Mutating a minibinder against a DUF982 domain-containing protein

The target is a DUF982 domain-containing protein from the Rhizobium/Agrobacterium group.

Target sequence: MHPNEIPKPTEIEWQPVMVTFPDGRVHKICGPLEAFEVLSCEPEDKLYLNAKLCCRLAMERKMSADKARLAFIAATLERMLKVV

Starting binder sequence: SKRKEERKRLIQAIVNSIEDALYELKKEKRKGKLDEKKMDEIIDEYYNKLVAKNPDVSMSLDSFKRNVKELFEALKKGDAGKFIDIMEKVIAQ

Folding the sequences together gives this model.
């Protein structure tokens, strides 16, 4: 984050997940908004749909960020590799 | 309190190790080289690293291995609810 950028009040963050896509690109996913965007660019499956719903709920403060992160982790294990 | 912070740190270390083990298992499964022996070796490796770095971890190898295997099965079935339920129980201990 640049020094002059202030996160919007609705931005929610979680412990980062480093994800490598099948094309070799690596992303650092720091919250449900970014996770939702990543999942929307991928082919649909059951775990991705659940994770997108959980991320939306977390952004609306209807679900904890921690729970949405777990849903995202489950989804990334289907097609992506987490970089440790 | 210090005890609450230490327990929270140890639980996070357990969660991180479980997640890392799951990623390694998925990686080996994609290679077509994952059998029960290899799965046990990977889980043992991650458990040993966890306890070496965090000697105060209270979770046994048997519990760690059971959690990882059940989570991996939930992933194979696409059962996000089961995955989340198991992880939340680990976090709540």
């Amino acid at each position: 984050m640049h020094p002059n950028e202030i996160p919007k009040p609705t931005e929610i963050e979680w412990q980062p997940v480093m994800v490598t896509f099948p094309d070799g690109r690596v992303h650092k996913i720091c919250g449900p908004l970014e996770a939702f965007e990543v999942l929307s660019c991928e082919p649909e499956d059951k775990l991705y749909l659940n994770a997108k719903l959980c991320c939306r709920l977390a952004m609306e403060r209807k679900m904890s960020a921690d729970k949405a992160r777990l849903a995202f982790i489950a989804a990334t294990l289907e097609r992506m590799l987490k970089v440790v | 309190s210090k005890r609450k912070e230490e327990r929270k740190r140890l639980i996070q270390a357990i969660v991180n190790s479980i997640e890392d083990a799951l990623y390694e298992l998925k990686k080996e499964k994609r290679k077509g080289k994952l059998d029960e022996k290899k799965m046990d070796e990977i889980i043992d490796e991650y458990y040993n690293k966890l306890v070496a770095k965090n000697p105060d971890v209270s979770m046994s190898l048997d519990s760690f291995k059971r959690n990882v295997k059940e989570l991996f099965e939930a992933l194979k079935k696409g059962d996000a609810g089961k995955f989340i339920d198991i992880m939340e129980k680990v976090i709540a201990q």

All structures here were computer models, and the effects on binding were predicted from them rather than measured.

The first step changed binder Phe83 to His and Glu88 to Lys, both in helix 4. Phe83 had packed against target Ile73, Ala74 and Leu77, while Glu88 grazed Lys67 and Leu70. The variant ranked far worse, with no reliable bound pose. A polar ring probably suited that hydrophobic patch poorly, and the new lysine may have repelled target Lys67.

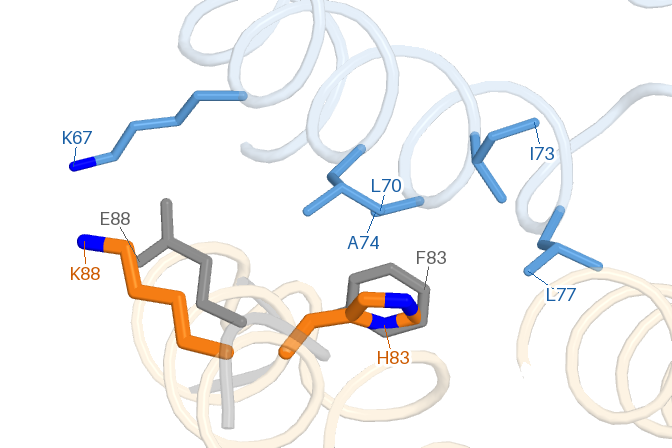
Phe83 to His and Glu88 to Lys, overlaid on the earlier pose near target Lys67, Ile73 and Leu77, with old side chains gray, new ones orange and target residues blue. Only one of the repeated predictions is pictured each time, with dashes for its possible hydrogen bonds; the text goes by what most predictions agree on, which may be fewer bonds.

Next, binder Tyr23 went to Glu and Arg30 to Ser, in helix 1. The tyrosine had hydrogen-bonded to target Thr76 and lain against Leu77, Leu81 and Lys82; the arginine had bonded to the backbone of Glu78. Predicted binding was much weaker. Glu23 only brushed target Thr20 and Leu77, and Ser30 met Val84. Losing both anchors probably let the helix settle differently.

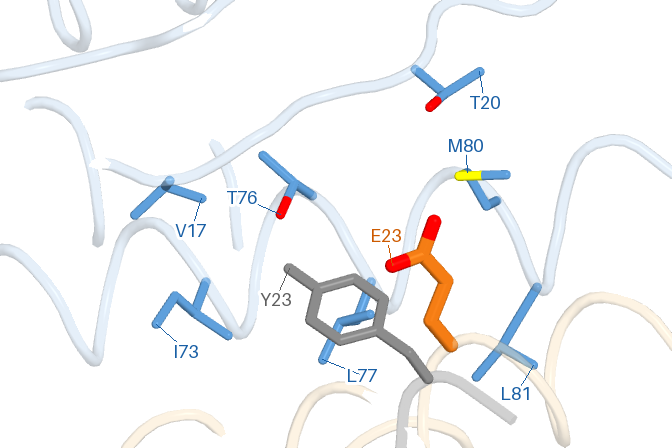
Tyr23 to Glu, with target Thr76, Leu77 and Leu81.

Binder Leu22, which rested on target Leu77, was changed to Glu, and Ala80, which touched target Asn50, to Arg. The pair was predicted to be very harmful, and no dependable pose emerged. Burying an acid against leucine is costly, and arginine may have been unwelcome near target Lys46.

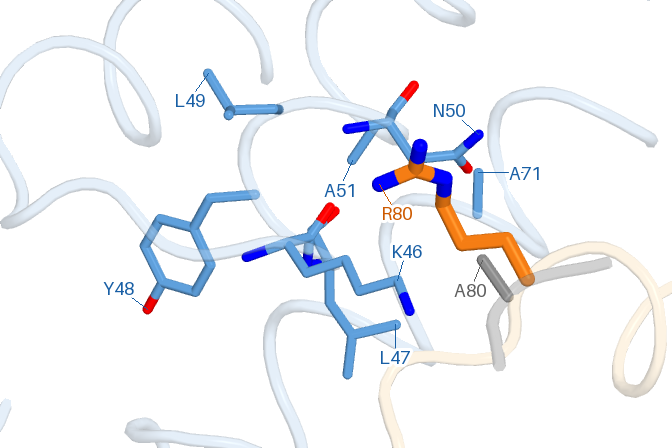
Ala80 to Arg, overlaid on the earlier pose near target Lys46, Leu47 and Asn50.

The following step combined binder Tyr23 to Phe with Leu75 to Phe. Tyr23 had the contacts described above, including the bond to target Thr76, and Leu75, in helix 3, sat against target Ala74 and Leu77. This ranked far worse, leaving the pose uncertain. Either the missing hydroxyl or crowding at position 75 could have been responsible.

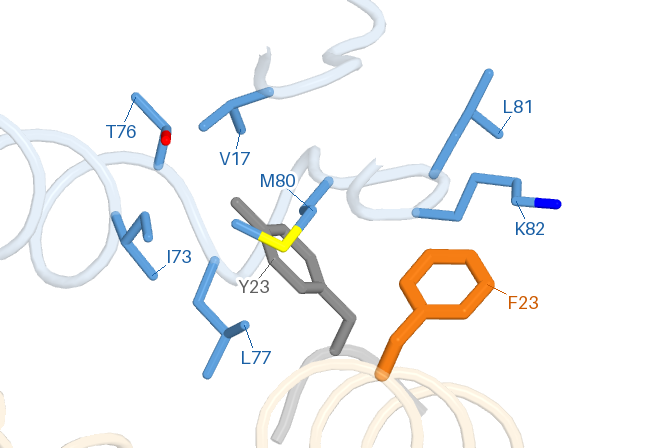
Tyr23 to Phe, with target Thr76, Leu77 and Lys82.

Binder Glu19, lying on target Ile73, then became Leu, while Arg30, bonded to the target Glu78 backbone, became His. Predicted affinity was higher, and this became the working design. Leu19 packed against target Ile73 and Leu77, whereas His30 scarcely reached Glu78. The likelier source of the gain was replacing an acid on a hydrophobic surface, although neither mutation was tried alone.

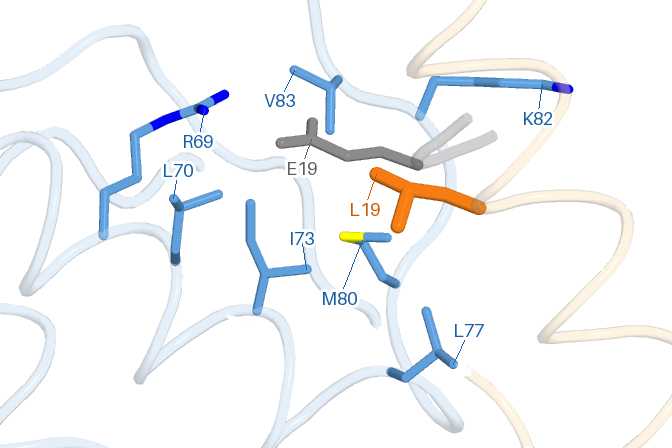
Glu19 to Leu, with target Leu70, Ile73 and Leu77.

Binder Gln12 to Leu was paired with Leu75 to Tyr. In the working design, Gln12 hydrogen-bonded to target Gln15 and Leu75 touched Ala74. The change was expected to hurt badly, and the binder could not be placed with confidence. Leucine could not keep the hydrogen bond, and the tyrosine ring may have fitted poorly beside target Ala74.

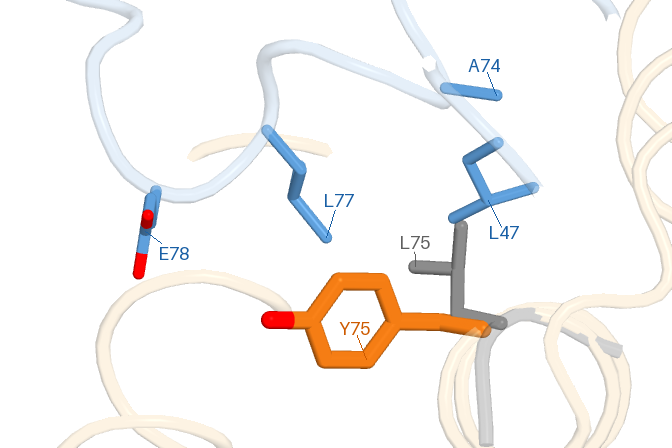
Leu75 to Tyr, with target Leu47, Ala74 and Leu77.

Another step took binder Tyr23 to Lys and Lys26 to Met. Both old residues now lay against target Glu78, with Lys26 also forming a salt bridge to it. The variant ranked better and became the working design. Lys23 packed along target Leu77 and hydrogen-bonded to the Leu81 backbone, Met26 stayed against Glu78, and binder Leu19 picked up Val83. Lysine plausibly suited this spot because its carbon chain can cover a leucine while its amine reaches a backbone carbonyl.

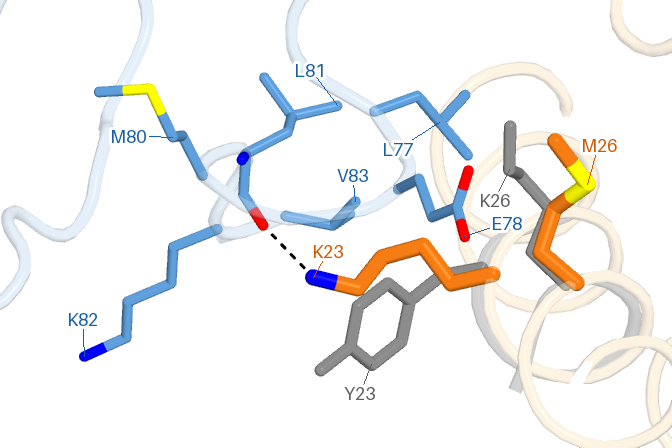
Tyr23 to Lys and Lys26 to Met, with target Leu77, Glu78 and Leu81.

In helix 4, binder Ala80 went to Leu and Ile91 to Lys; they had touched target Asn50 and Leu70, respectively. The pair was predicted to be harmless but no improvement, and was not kept. Leu80 reached target Leu47 and Ala71 as well as Asn50, but Lys91 sat near the like charge of Arg69, and binder Phe83 lost Ile73. Gains and losses may have cancelled.

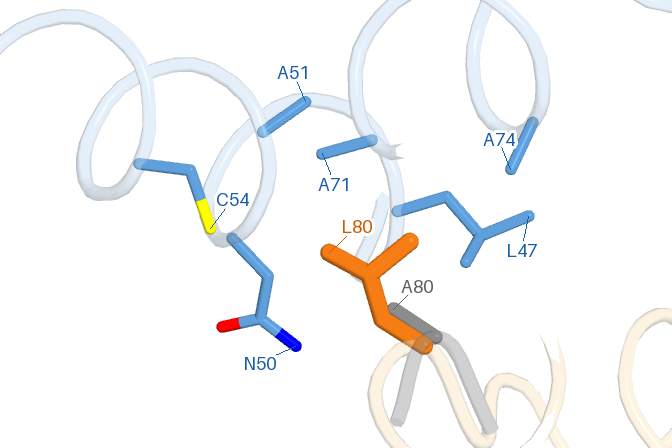
Ala80 to Leu, with target Leu47, Asn50 and Ala71.

Binder Asn16 to Phe came with Leu75 to Met. Asn16 had touched target Val83 and hydrogen-bonded to the Val84 backbone, and Leu75 had rested on Ala74 and Leu77. Predicted affinity was far lower, without a trustworthy pose. Phenylalanine could not make the backbone bond, and flexible methionine may have fitted less snugly than leucine.

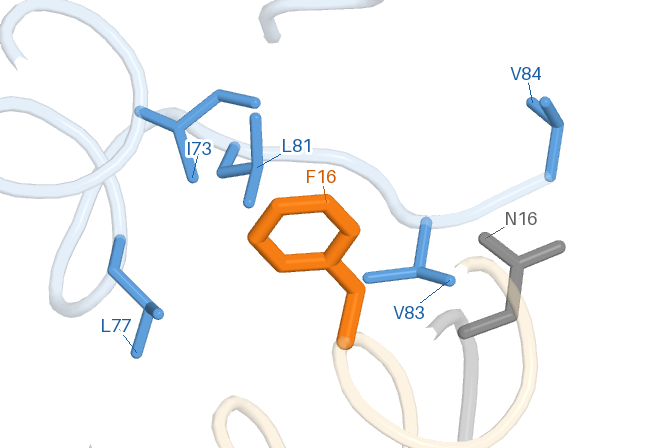
Asn16 to Phe, overlaid on the earlier pose near target Val83 and Val84.

Binder His30 was then returned to Arg, and Ala52, in helix 2, changed to Lys. Neither old residue had a lasting contact with the target. Predicted binding was stronger, so both mutations entered the working design. Arg30 formed a salt bridge with target Glu78, and binder Lys23 added a bond to the Leu77 backbone, although Leu19 lost Val83. Lys52 made no steady contact, so the likelier explanation was that arginine supplied the charge partner Glu78 had lost when binder Lys26 was replaced.

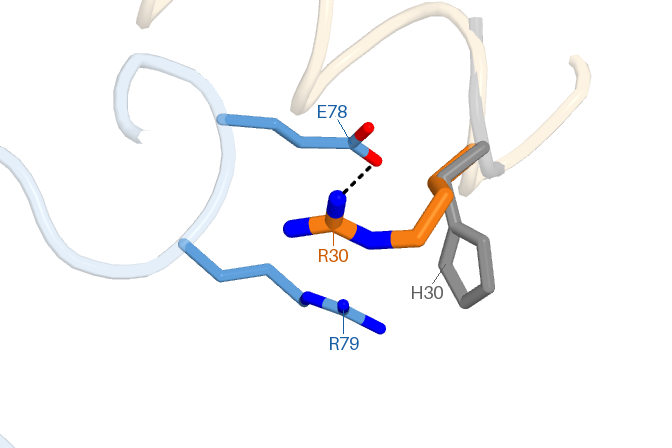
His30 to Arg, with target Glu78 and Arg79.

The next step made binder Asn16 to Val and Ile84 to Glu. Asn16 had lain against target Val83, and Ile84 against Lys67, Leu70 and Ala71. It ranked far worse. Val16 kept its contact, and Glu84 gained a hydrogen bond to target Asn50 and a salt bridge to Lys67, but binder Leu75 and Phe83 both lost Leu77. The new polar contacts apparently did not repay a partly buried charge and looser central packing.

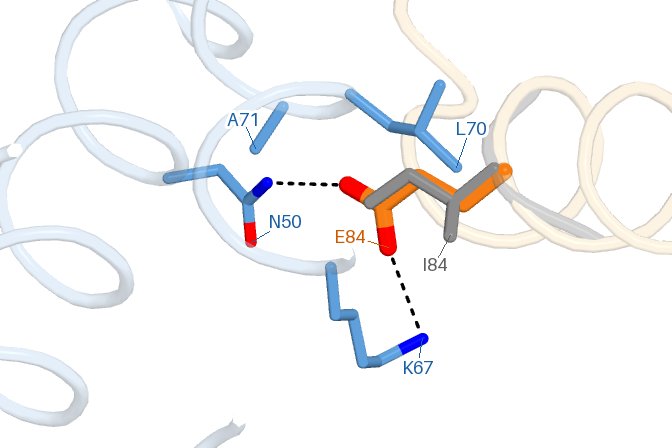
Ile84 to Glu, with target Asn50, Lys67, Leu70 and Ala71.

Binder Arg30, the partner of target Glu78, became Gln, and Leu75, seated on target Ala74 and Leu77, became Val. Predicted binding weakened greatly. Gln30 hardly touched Glu78, and Val75 only skimmed target Leu47 and Leu77. Glutamine lacked the charge for a salt bridge, and valine was probably too short to fill the space.

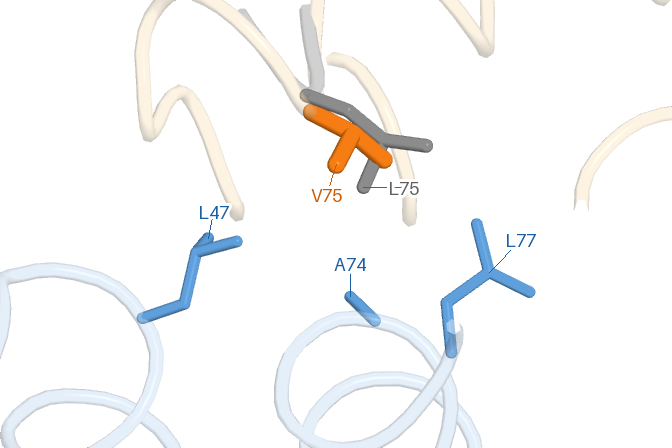
Leu75 to Val, with target Leu47, Ala74 and Leu77.

Binder Met26 to Phe was combined with Gly78 to Ile. Met26 had leaned on target Glu78, while Gly78, in a loop, passed lightly by target Lys46 and Leu47. These mutations were expected to hurt severely. The pose shifted, putting Phe26 on target Leu81 and Ile78 on Glu78 and Lys82, and binder Asn16 and Asp20 lost Val83. The added bulk, or a loop deprived of glycine's flexibility, may have displaced the binder.

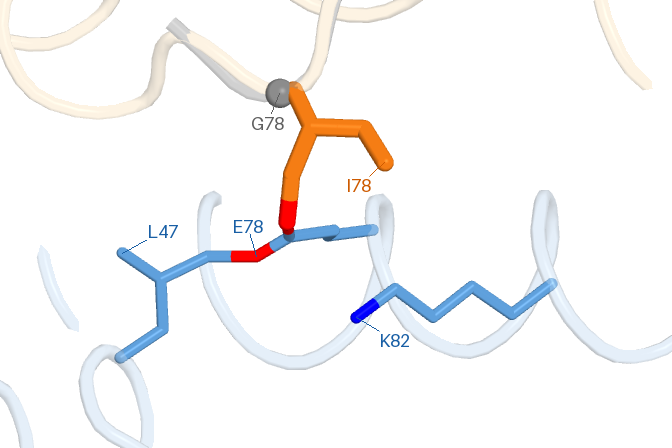
Gly78 to Ile, with the old binder overlaid on the new pose near target Leu47, Glu78 and Lys82.

Binder Asp20, which touched target Val83, went to Ser, and Phe83, packed on target Ile73, Ala74 and Leu77, went to Trp. Predicted affinity fell sharply. Ser20 had no steady contact. Trp83 bonded to the target Leu70 backbone and kept Ala74 but left Ile73 and Leu77, and binder Leu22 also lost Leu77. The larger ring probably could not sit as phenylalanine had.

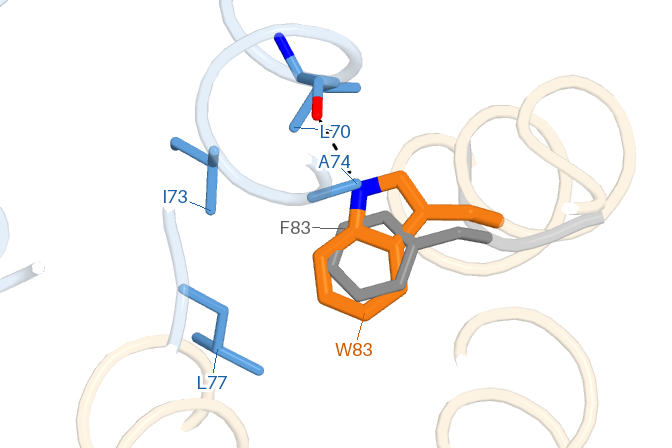
Phe83 to Trp, with target Leu70, Ile73, Ala74 and Leu77.

Binder Lys23 to His was tried with Glu28 to Leu. Lys23 had packed on target Leu77 and bonded to the backbones of Leu77 and Leu81; Glu28 had no regular contact. The variant ranked worse. Leu28 stayed clear of the target, while His23 bonded to the Leu77 and Glu78 backbones and packed on Glu78. It no longer reached Leu81, and binder Asn16 and Asp20 lost Val83, suggesting that lysine's length helped hold the target's tail.

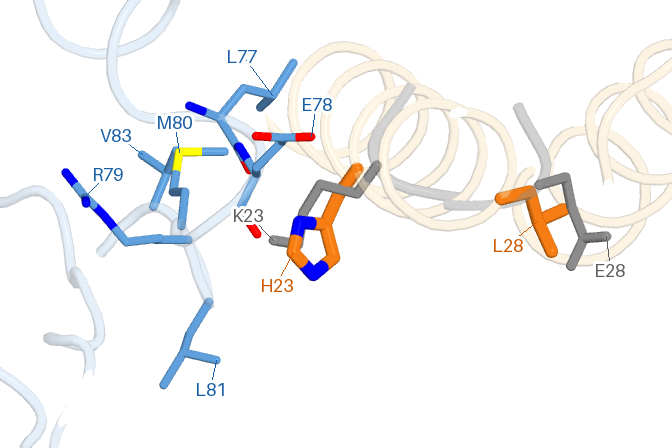
Lys23 to His and Glu28 to Leu, with target Leu77, Glu78, Leu81 and Val83.

Binder Asp79 was changed to Asn and Phe83 to Lys. Asp79, in the loop, had grazed target Leu47, and Phe83 had covered Ile73, Ala74 and Leu77. The result ranked far worse and had no reliable pose. A charge in the middle of the hydrophobic patch was the more likely cause.

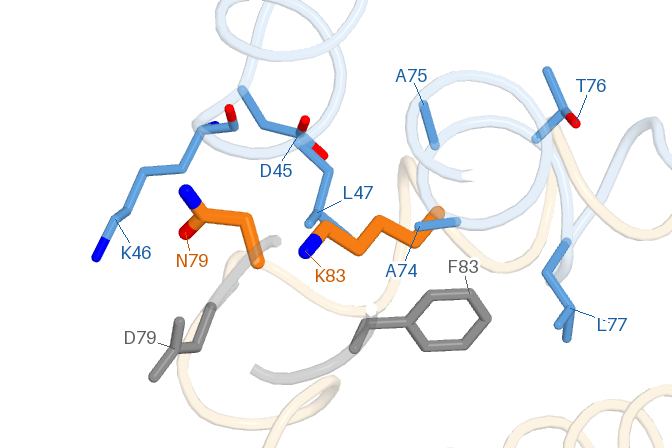
Phe83 to Lys and Asp79 to Asn, overlaid on the earlier pose near target Leu47, Ala74 and Leu77.

The best design carried Glu19 to Leu, Tyr23 to Lys, Lys26 to Met and Ala52 to Lys, with Arg30 restored. It ranked far better than the start, and its interface was predicted with confidence.

Final binder sequence: SKRKEERKRLIQAIVNSILDALKELMKEKRKGKLDEKKMDEIIDEYYNKLVKKNPDVSMSLDSFKRNVKELFEALKKGDAGKFIDIMEKVIAQ

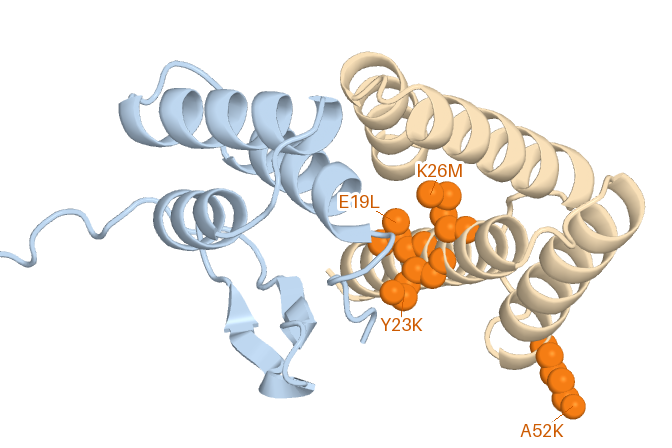
The final complex, with the target pale blue, the binder pale orange and side chains that differ from the start as orange spheres.

For this target, the predictions favor hydrophobic cover over the helical face formed by Leu70, Ile73, Ala74 and Leu77. The binder supplied it with leucines at 19, 22 and 75, Phe83, and Ile84, Met87 and Ile91. Shape appeared to matter too: every variant replacing Leu75 or Phe83 ranked far worse, even with hydrophobic substitutes, though each carried a second mutation.

Around that patch, the predictions favor a long hydrogen-bond donor at binder position 23, such as lysine, for the target Leu77 and Leu81 backbones, and Arg30 opposite target Glu78, with Met26 alongside. Binder Asn16 and Asp20 against target Val83, and Glu88 paired with target Lys67, completed the modelled rim, while position 80 tolerated leucine. The predictions argue against charges at binder positions 22, 83 and 84, against an acid at 23 or a bulky residue at 78, and against trading central packing for extra polar contacts.